The target is a terminase, a viral DNA-packaging protein, or possibly just one domain of it. The site combines a helical surface, bearing acidic and hydrophobic side chains, with the target's C-terminal tail. The binder is a nanobody, and both chains are numbered sequentially, not by an antibody scheme. Every structure and every effect on binding here is computed, not measured.

Target sequence: MRDDQVERIKLLSEEIADDMIDTACVAMDIGLKSKQERGDKAFLYGMIKNQAGVLATIQRVLDVKSGAIPPISATKATQEKYEQNLIKKAEANAAKLKQRMS

Starting nanobody: QVQLVESGGGVVQTGDSLMLSCTVSGHTSLIYAIGWFRQTPRKQREFVAAIRWASGRTIYGNSVKGRFTVSRDNAKNMVYLRMNSLKPEDTAVYFCAVDDYRNYGSIRSDDLDYWGQGTQVTVSS

Modelled complex:
């Protein structure tokens, strides 16, 4: 992963984290009294789980790049593929935010 | 279902300020954001500004950045668009619309789920 891609994914991770915090705040305000409320709350927790997974993966890749933990993959080629797939996922999540408002 | 009602439109002079309101009601538990859009008869709808429902974070279109401010009043379930330094090119029908979490997984949604009827803003030279 190039240094410019590292900086870009750090910025994307902040946007995803803000979106996850917003989603969590919405979910916490929903009650449990009705079937609709329980369904809405469960739906939002599913979205939070997906966002948290992307952020955890980003942090793991950044920790590998900094030398804090060993590489996720045994080979350099497989590690590079993993990193590029992560960039695509992070970009897709950020693009959803911008597309919804444009 | 979510209902949106715009108000506060009117005729003003170049350089004036105006505040639009959007009242939101109904099934509000899955609202992600409220957006302001504007339409002239011969152009596609233009994004104006948006506010995140939970956090209050804002995004502005390039043509209005620095002149318009979007805000939310949680107690009243209202979203506002304060328009300063108005120009004749700001003349349009202004719509508020809901961006709903149910479409959050949809990358391509250009259509927001729920729209108001619109309010006319006319800026005279």
């Amino acid at each position: 992963m190039r240094d410019d891609q590292v900086e870009r994914i750090k910025l994307l991770s902040e946007e995803i984290a803000d979106d996850m915090i917003d989603t969590a705040c919405v979910a916490m305000d929903i009650g449990l009294k009705s079937k609709q409320e329980r369904g809405d709350k469960a739906f939002l927790y599913g979205m939070i789980k997906n966002q948290a997974g992307v952020l955890a993966t980003i942090q793991r890749v950044l920790d590998v790049k900094s030398g804090a933990i060993p590489p996720i993959s045994a080979t350099k080629a497989t590690q590079e593929k993993y990193e590029q797939n992560l960039i695509k996922k992070a970009e897709a999540n950020a693009a959803k935010l911008k597309q919804r408002m444009s | 279902q979510v209902q949106l009602v715009e108000s506060g439109g009117g005729v003003v002079q170049t350089g004036d300020s105006l505040m639009l309101s959007c009242t939101v009601s109904g099934h509000t538990s899955l609202i992600y954001a409220i957006g302001w859009f504007r339409q002239t008869p011969r152009k596609q709808r233009e994004f104006v500004a948006a506010i995140r429902w939970a956090s209050g974070r804002t995004i502005y279109g390039n043509s209005v950045k620095g002149r318009f401010t979007v805000s939310r009043d949680n107690a009243k379930n209202m979203v506002y668009l304060r328009m300063n330094s108005l120009k004749p090119e700001d003349t349009a029908v202004y719509f508020c619309a809901v961006d709903d979490y149910r479409n959050y997984g949809s990358i391509r949604s250009d259509d927001l789920d729920y729209w108001g009827q619109g309010t006319q803003v006319t800026v005279s030279s």

Each candidate is made by mutating the incumbent, the best nanobody so far, and is compared with it.

Problem. What is the predicted binding consequence of S29G with I31Y?

Solution. Decline. In CDR1, S29 lies against target I30 and hydrogen-bonds to target D40, while I31 has no consistent contact. Losing the serine hydroxyl may matter, but the candidate has no reliable pose and neither mutation is tested alone.

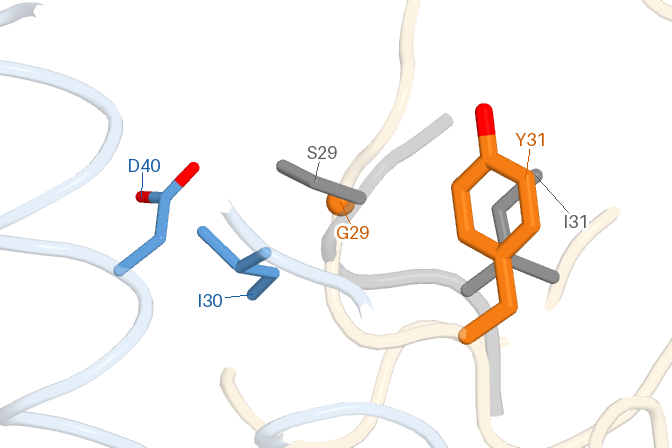
S29G and I31Y overlaid on the earlier pose near target I30 and D40, with old side chains gray, new ones orange and target residues blue. Throughout, dashed lines are the polar contacts of just the one model drawn; the text counts only contacts that most of the models share.

Problem. Rank R102F with L112W against the incumbent: which is predicted to bind more strongly?

Solution. The incumbent. These CDR3 residues only graze the target, R102 at F43 and L112 at R100. The doubly aromatic candidate cannot be placed with confidence, and such faint contacts do not explain why.

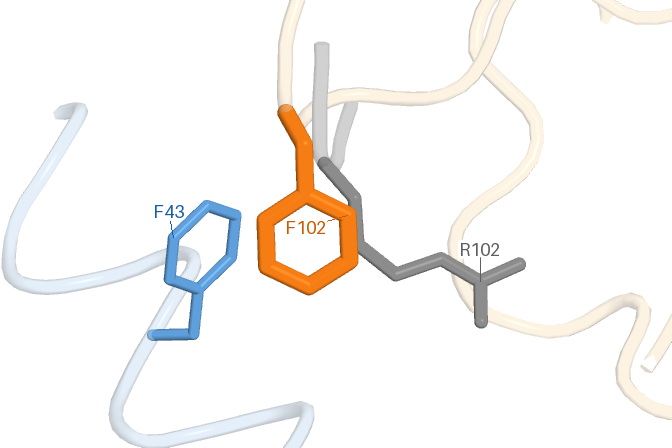
R102F beside target F43.

Problem. How does L112F affect the computed favourability of binding?

Solution. It is essentially unaffected, so the incumbent stays. Leucine's faint touch on target R100 disappears with phenylalanine, suggesting that this position contributes little.

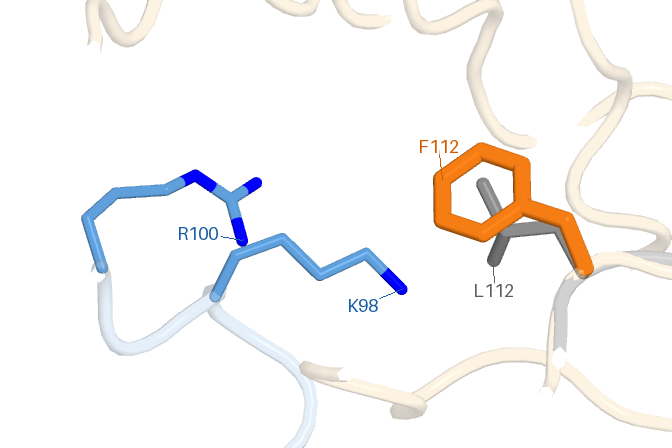
L112F with target K98 and R100.

Problem. How would you characterise the impact of G105Y on the modelled bound state?

Solution. It is about unaltered, and glycine stays. In CDR3, G105 brushes target K96 and R100, whereas tyrosine brushes only R100. Binder I59 also loses target M101. The ring seems tolerated but finds nothing to grip.

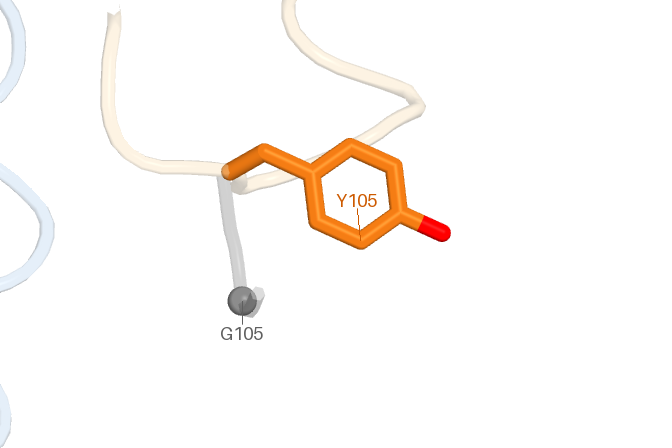
G105Y, with the old binder overlaid on the new pose and no target residue close enough to draw.

Problem. Is S29P with Y101G a predicted gain, loss or wash?

Solution. A large loss, with no trustworthy pose. Proline removes the hydroxyl that bonds to target D40. Glycine strips CDR3 of a ring resting on target T23, V26, L44 and M47, a mostly hydrophobic patch. Both also change backbone flexibility, so either could be responsible.

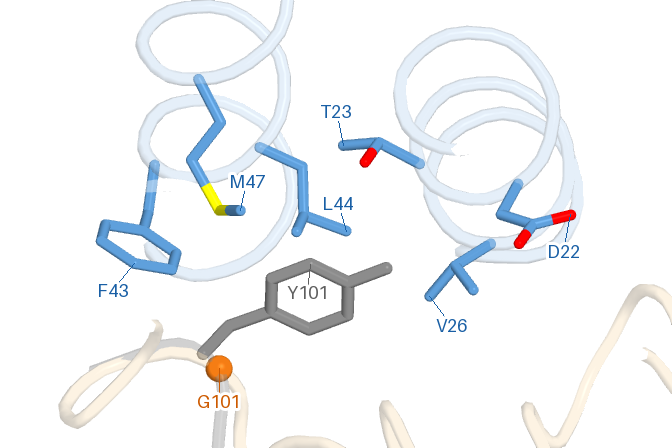
Y101G facing target T23, V26, L44 and M47.

Problem. Predict the effect of L30V with D99Y on complex formation.

Solution. It is predicted to be disfavoured. Binder L30 in CDR1 leans on target D40 and L44, and binder D99 in CDR3 forms a salt bridge with target R100. Valine has less reach and tyrosine no charge, but without a dependable pose the cause stays open.

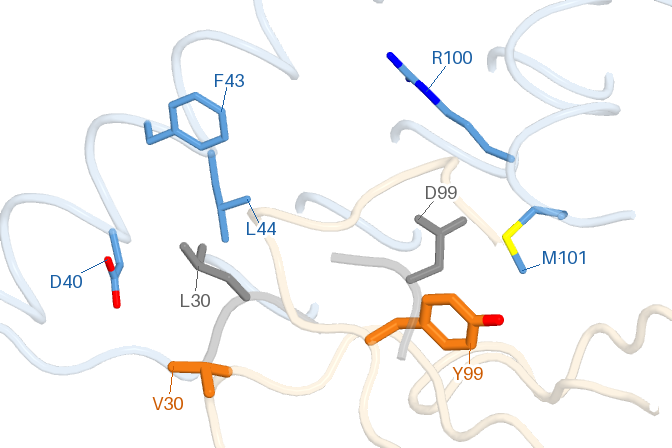
L30V and D99Y with target D40, L44 and R100.

Problem. What are R52G and Y101I together expected to do to binding?

Solution. Decline, and steeply. Glycine removes the CDR2 salt bridges from R52 to target D19 and D22, while isoleucine sets a branched side chain at the hydrophobic patch. No credible pose emerges to separate their effects.

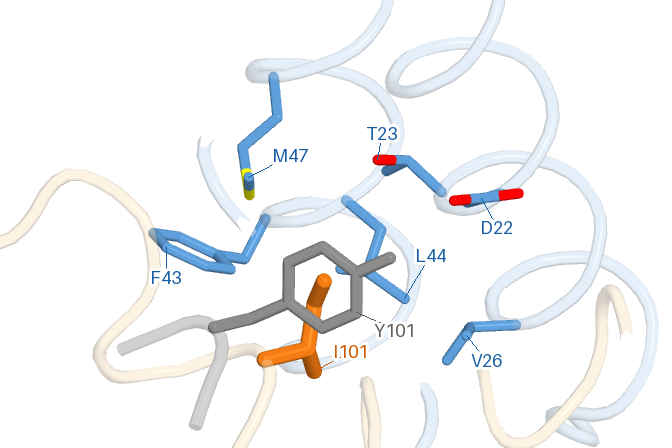
Y101I near target V26, L44 and M47.

Problem. Which should bind more strongly, the incumbent or the candidate with Y101K and R102V?

Solution. The incumbent is predicted to, by far. Lysine brings a charge to the greasy surface around target V26 and L44, a plausible penalty. However, valine also replaces the arginine skimming target F43, and the pose is too uncertain to assign blame.

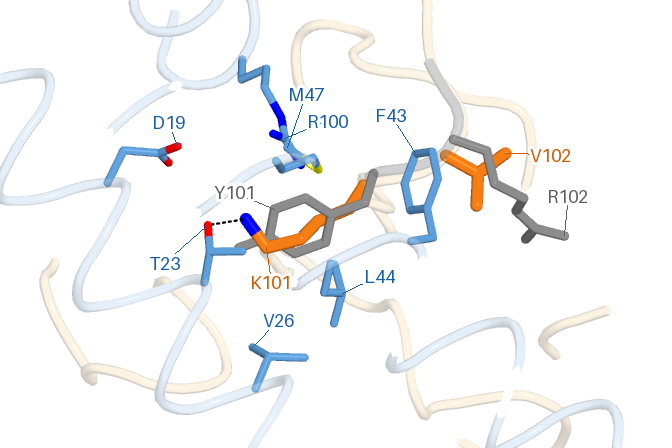
Y101K and R102V with target V26, F43, L44 and M47.

Problem. What does Y32A do to the computed favourability of binding?

Solution. It hardly changes, and tyrosine stays. This CDR1 residue hydrogen-bonds to target D19 and touches target L97, whereas alanine has no lasting contact. Some neighbouring contacts fade too, but binder F37 reaches target M101 and binder D99 picks up target L97, perhaps compensating in this pose.

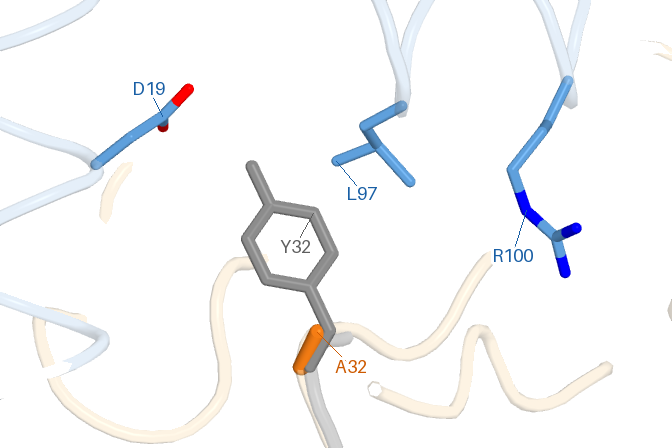
Y32A with target D19, L97 and R100.

Problem. How do S55R and Y104P affect the modelled bound state?

Solution. It is stabilised, and this candidate becomes the incumbent. In CDR2, serine's hydrogen bond to target D22 becomes a salt bridge with added packing, which suits an acidic surface. In CDR3, proline gives up tyrosine's hydrogen bonds to target D19 and Q51 and its packing, merely brushing target R100. Binder Y32 gains target M101 and binder S106 bonds to the backbone of target Q99, though binder R57 loses its salt bridge to target D18. The credit belongs to the pair.

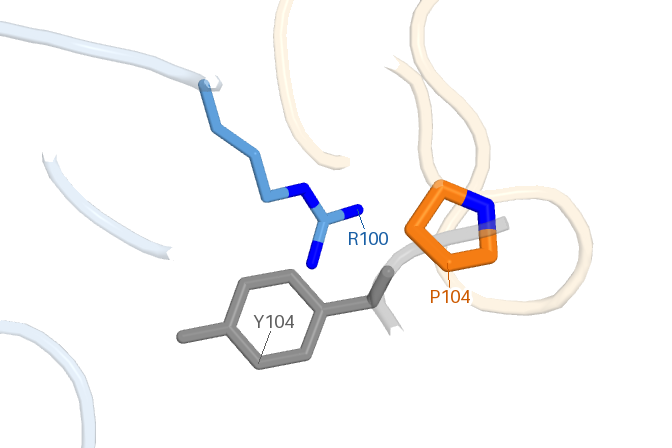
Y104P near target R100, with the old binder overlaid on the new pose.

Problem. Gain, loss or wash: what is predicted for D99Q with Y101A?

Solution. Gain, and both mutations are carried forward. Glutamine abandons the salt bridge to target R100, and alanine keeps target V26 and L44 while releasing T23 and M47. The pose shifts: binder H27 and S29 lose contacts with target Q36, D40 and I30, while binder Y32 meets target D22, A54 meets target C25, and R55 bonds to the backbone of target D18. A smaller residue at 101 may permit this seating, although D99Q could contribute.

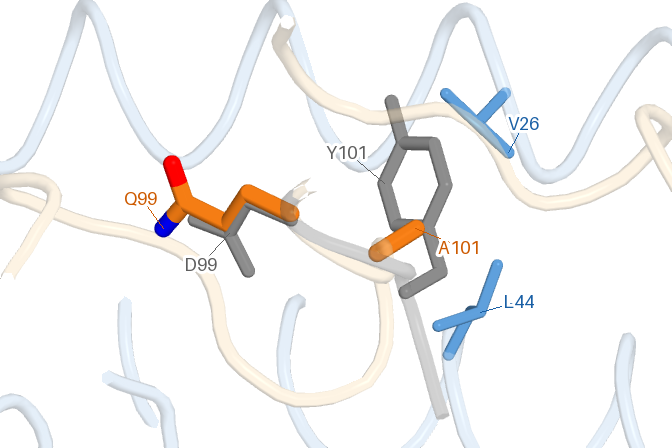
Y101A and D99Q with target V26 and L44, the old binder overlaid on the new pose.

Problem. Predict how I31L affects complex formation.

Solution. It is predicted to be about unaffected, so isoleucine stays. Both isomers only skim target V26 from the edge of the interface.

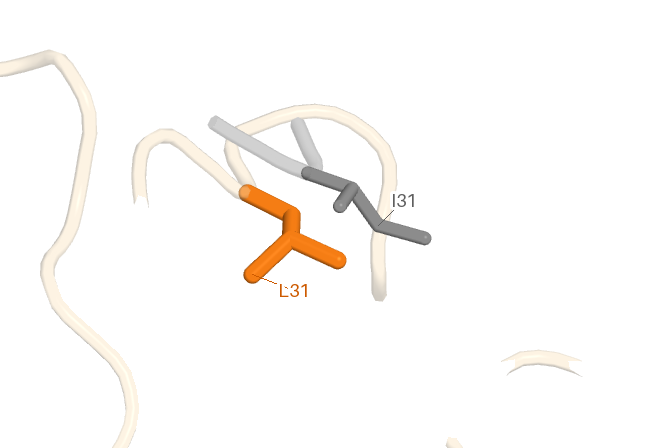
I31L, with no target residue close enough to draw.

Problem. Give a verdict on the predicted effect of A101M on binding.

Solution. Decline, by a wide margin. Methionine keeps target L44, trades V26 for T23 and adds a backbone hydrogen bond to target R100. The pose swings back: binder H27 and S29 recover their old contacts, while Y32 and R52 lose packing against target D22 and A54 leaves target C25. The longer side chain apparently obstructs the newer seating.

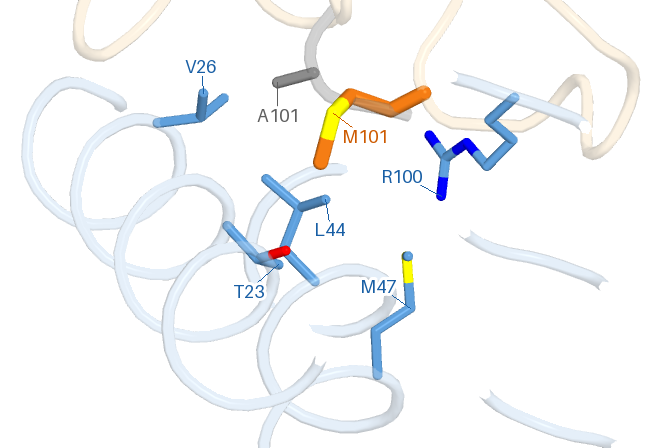
A101M with target T23, V26, L44, M47 and R100.

Problem. Rank A54V with A101Y against the incumbent for predicted binding strength.

Solution. The incumbent appears stronger. In CDR2, position 54 moves from target C25 to D22 and V26, and tyrosine again covers the hydrophobic patch. Binder H27 returns to target Q36 and D40, while R55 loses the backbone of target D18. This echoes the methionine result, suggesting that bulk at 101 favours the older pose, though valine may share the blame.

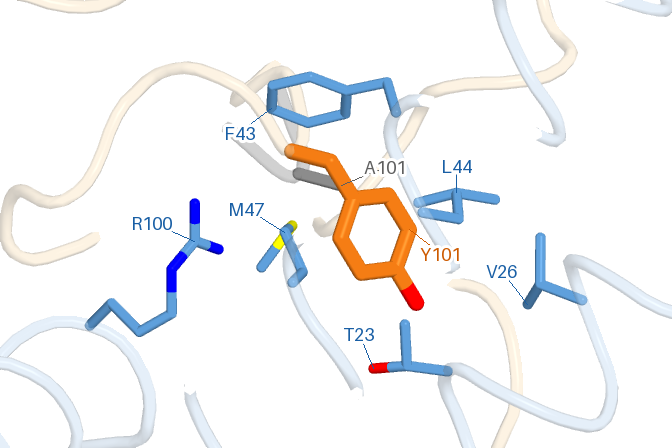
A101Y with target T23, V26, L44 and M47, the old binder overlaid on the new pose.

Problem. How is the computed favourability of binding affected by R52V?

Solution. It goes down. Valine still touches target D22 but cannot replace arginine's salt bridges to D19 and D22. As the pose shifts, binder R57 switches its salt bridge from target D18 to D22, and binder N103 and P104 lose target M101 and M47. A nonpolar group probably suits this acidic spot poorly.

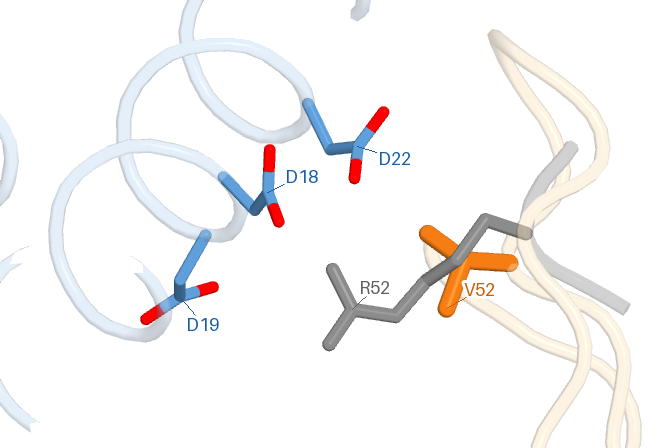
R52V with target D18, D19 and D22.

Problem. What impact does R52S have on the modelled bound state?

Solution. It is stabilised, giving a new incumbent. The same salt bridges go, but serine hydrogen-bonds to target D22. The pose shifts, and binder Y32 exchanges its hydrogen bond to target D19 for packing against target D19, R100 and M101. Charge at 52 thus seems dispensable: serine may leave room while offering the hydroxyl that valine and glycine lack.

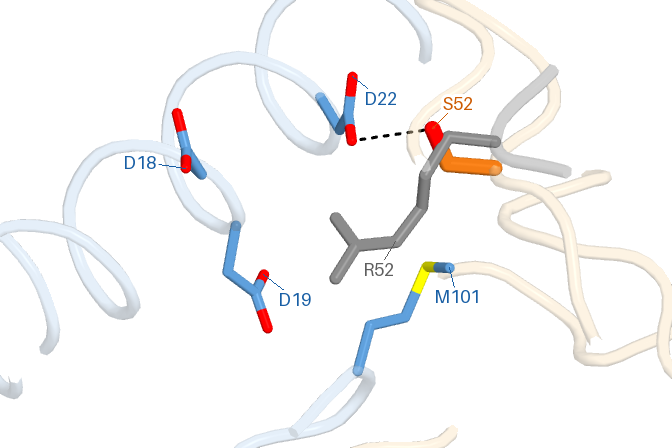
R52S with target D18, D19, D22 and M101.

Problem. Does Y32N come out as a predicted gain, loss or wash?

Solution. A large loss. Tyrosine now spans target D19, D22, R100 and M101, linking helix and tail. Asparagine only grazes D22 and R100, and binder R55 loses its packing against target D22. Since alanine was tolerated earlier, the ring's value seems to depend on the new pose.

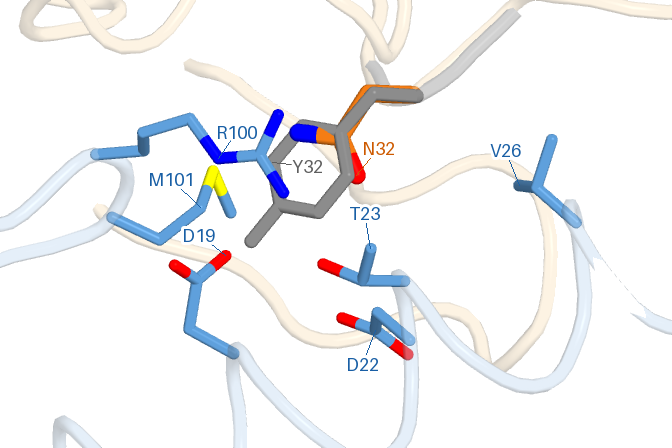
Y32N with target D19, D22, R100 and M101.

Problem. Predict what R55Y with R108Q does to complex formation.

Solution. It is predicted to be disfavoured. R55 forms salt bridges with target D18 and D22 and lies along target I21. Tyrosine touches D18 and makes a backbone hydrogen bond to D22, but lacks the charge. In CDR3, glutamine preserves R108's bond to the backbone of target S102, so position 55 is the likelier, though unproven, cause.

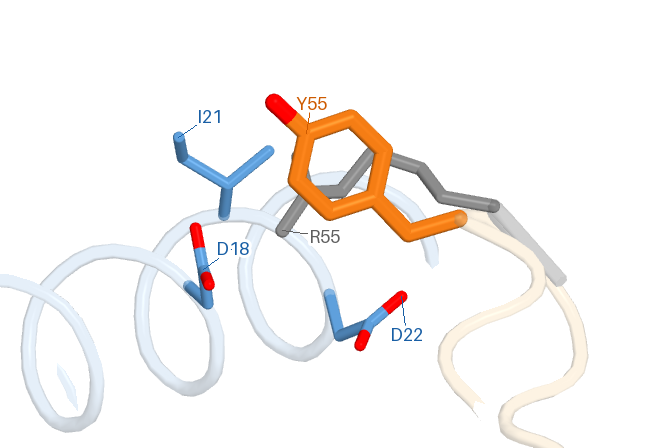
R55Y with target D18, I21 and D22.

Problem. How is binding predicted to respond to R102A with G105Y?

Solution. Decline, and a severe one, with no convincing pose. Binder R102 now rests against target F43 and forms a salt bridge with target D40, while G105 just brushes target R100. G105Y alone was neutral earlier, which points toward the lost arginine, but the pose has since changed.

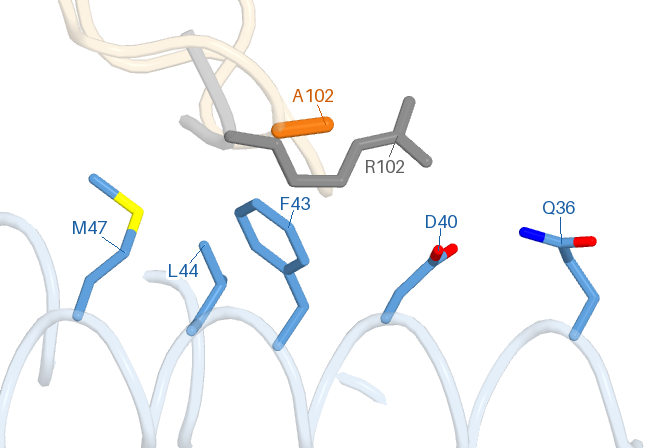
R102A overlaid on the earlier pose near target D40 and F43.

The best design carries R52S, S55R, D99Q, Y101A and Y104P. It is predicted to bind far better than the starting nanobody, with a confidently modelled interface.

Final nanobody: QVQLVESGGGVVQTGDSLMLSCTVSGHTSLIYAIGWFRQTPRKQREFVAAISWARGRTIYGNSVKGRFTVSRDNAKNMVYLRMNSLKPEDTAVYFCAVQDARNPGSIRSDDLDYWGQGTQVTVSS

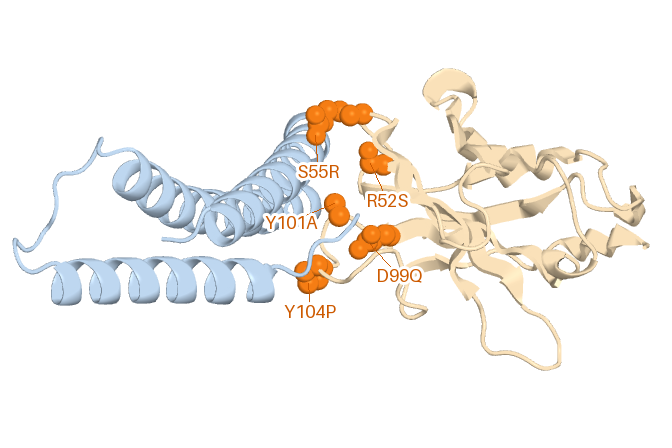
The whole final complex, with the target pale blue, the binder pale orange and the side chains that differ from the start as orange spheres.

Against this target, the predictions favour arginines at binder positions 55 and 57 facing target D18 and D22, beside a small hydrogen-bonding serine at 52. They favour tyrosine at 32 to span the acidic helix and the tail, and small alanines at 54 and 101 against target C25, V26 and L44. On the other flank, binder L30 meets target I30 and D40, and binder R102 appears to suit target D40 and F43. Binder N103, I107 and R108 hold the tail through hydrogen bonds involving the backbone, while binder I59 rests against target M101.

In this pose, the predictions argue against bulk at 101, valine at 52 and asparagine at 32, and, less certainly, against removing the charge at 55 or 102. The swaps tried alone at 31, 105 and 112 offer no predicted benefit.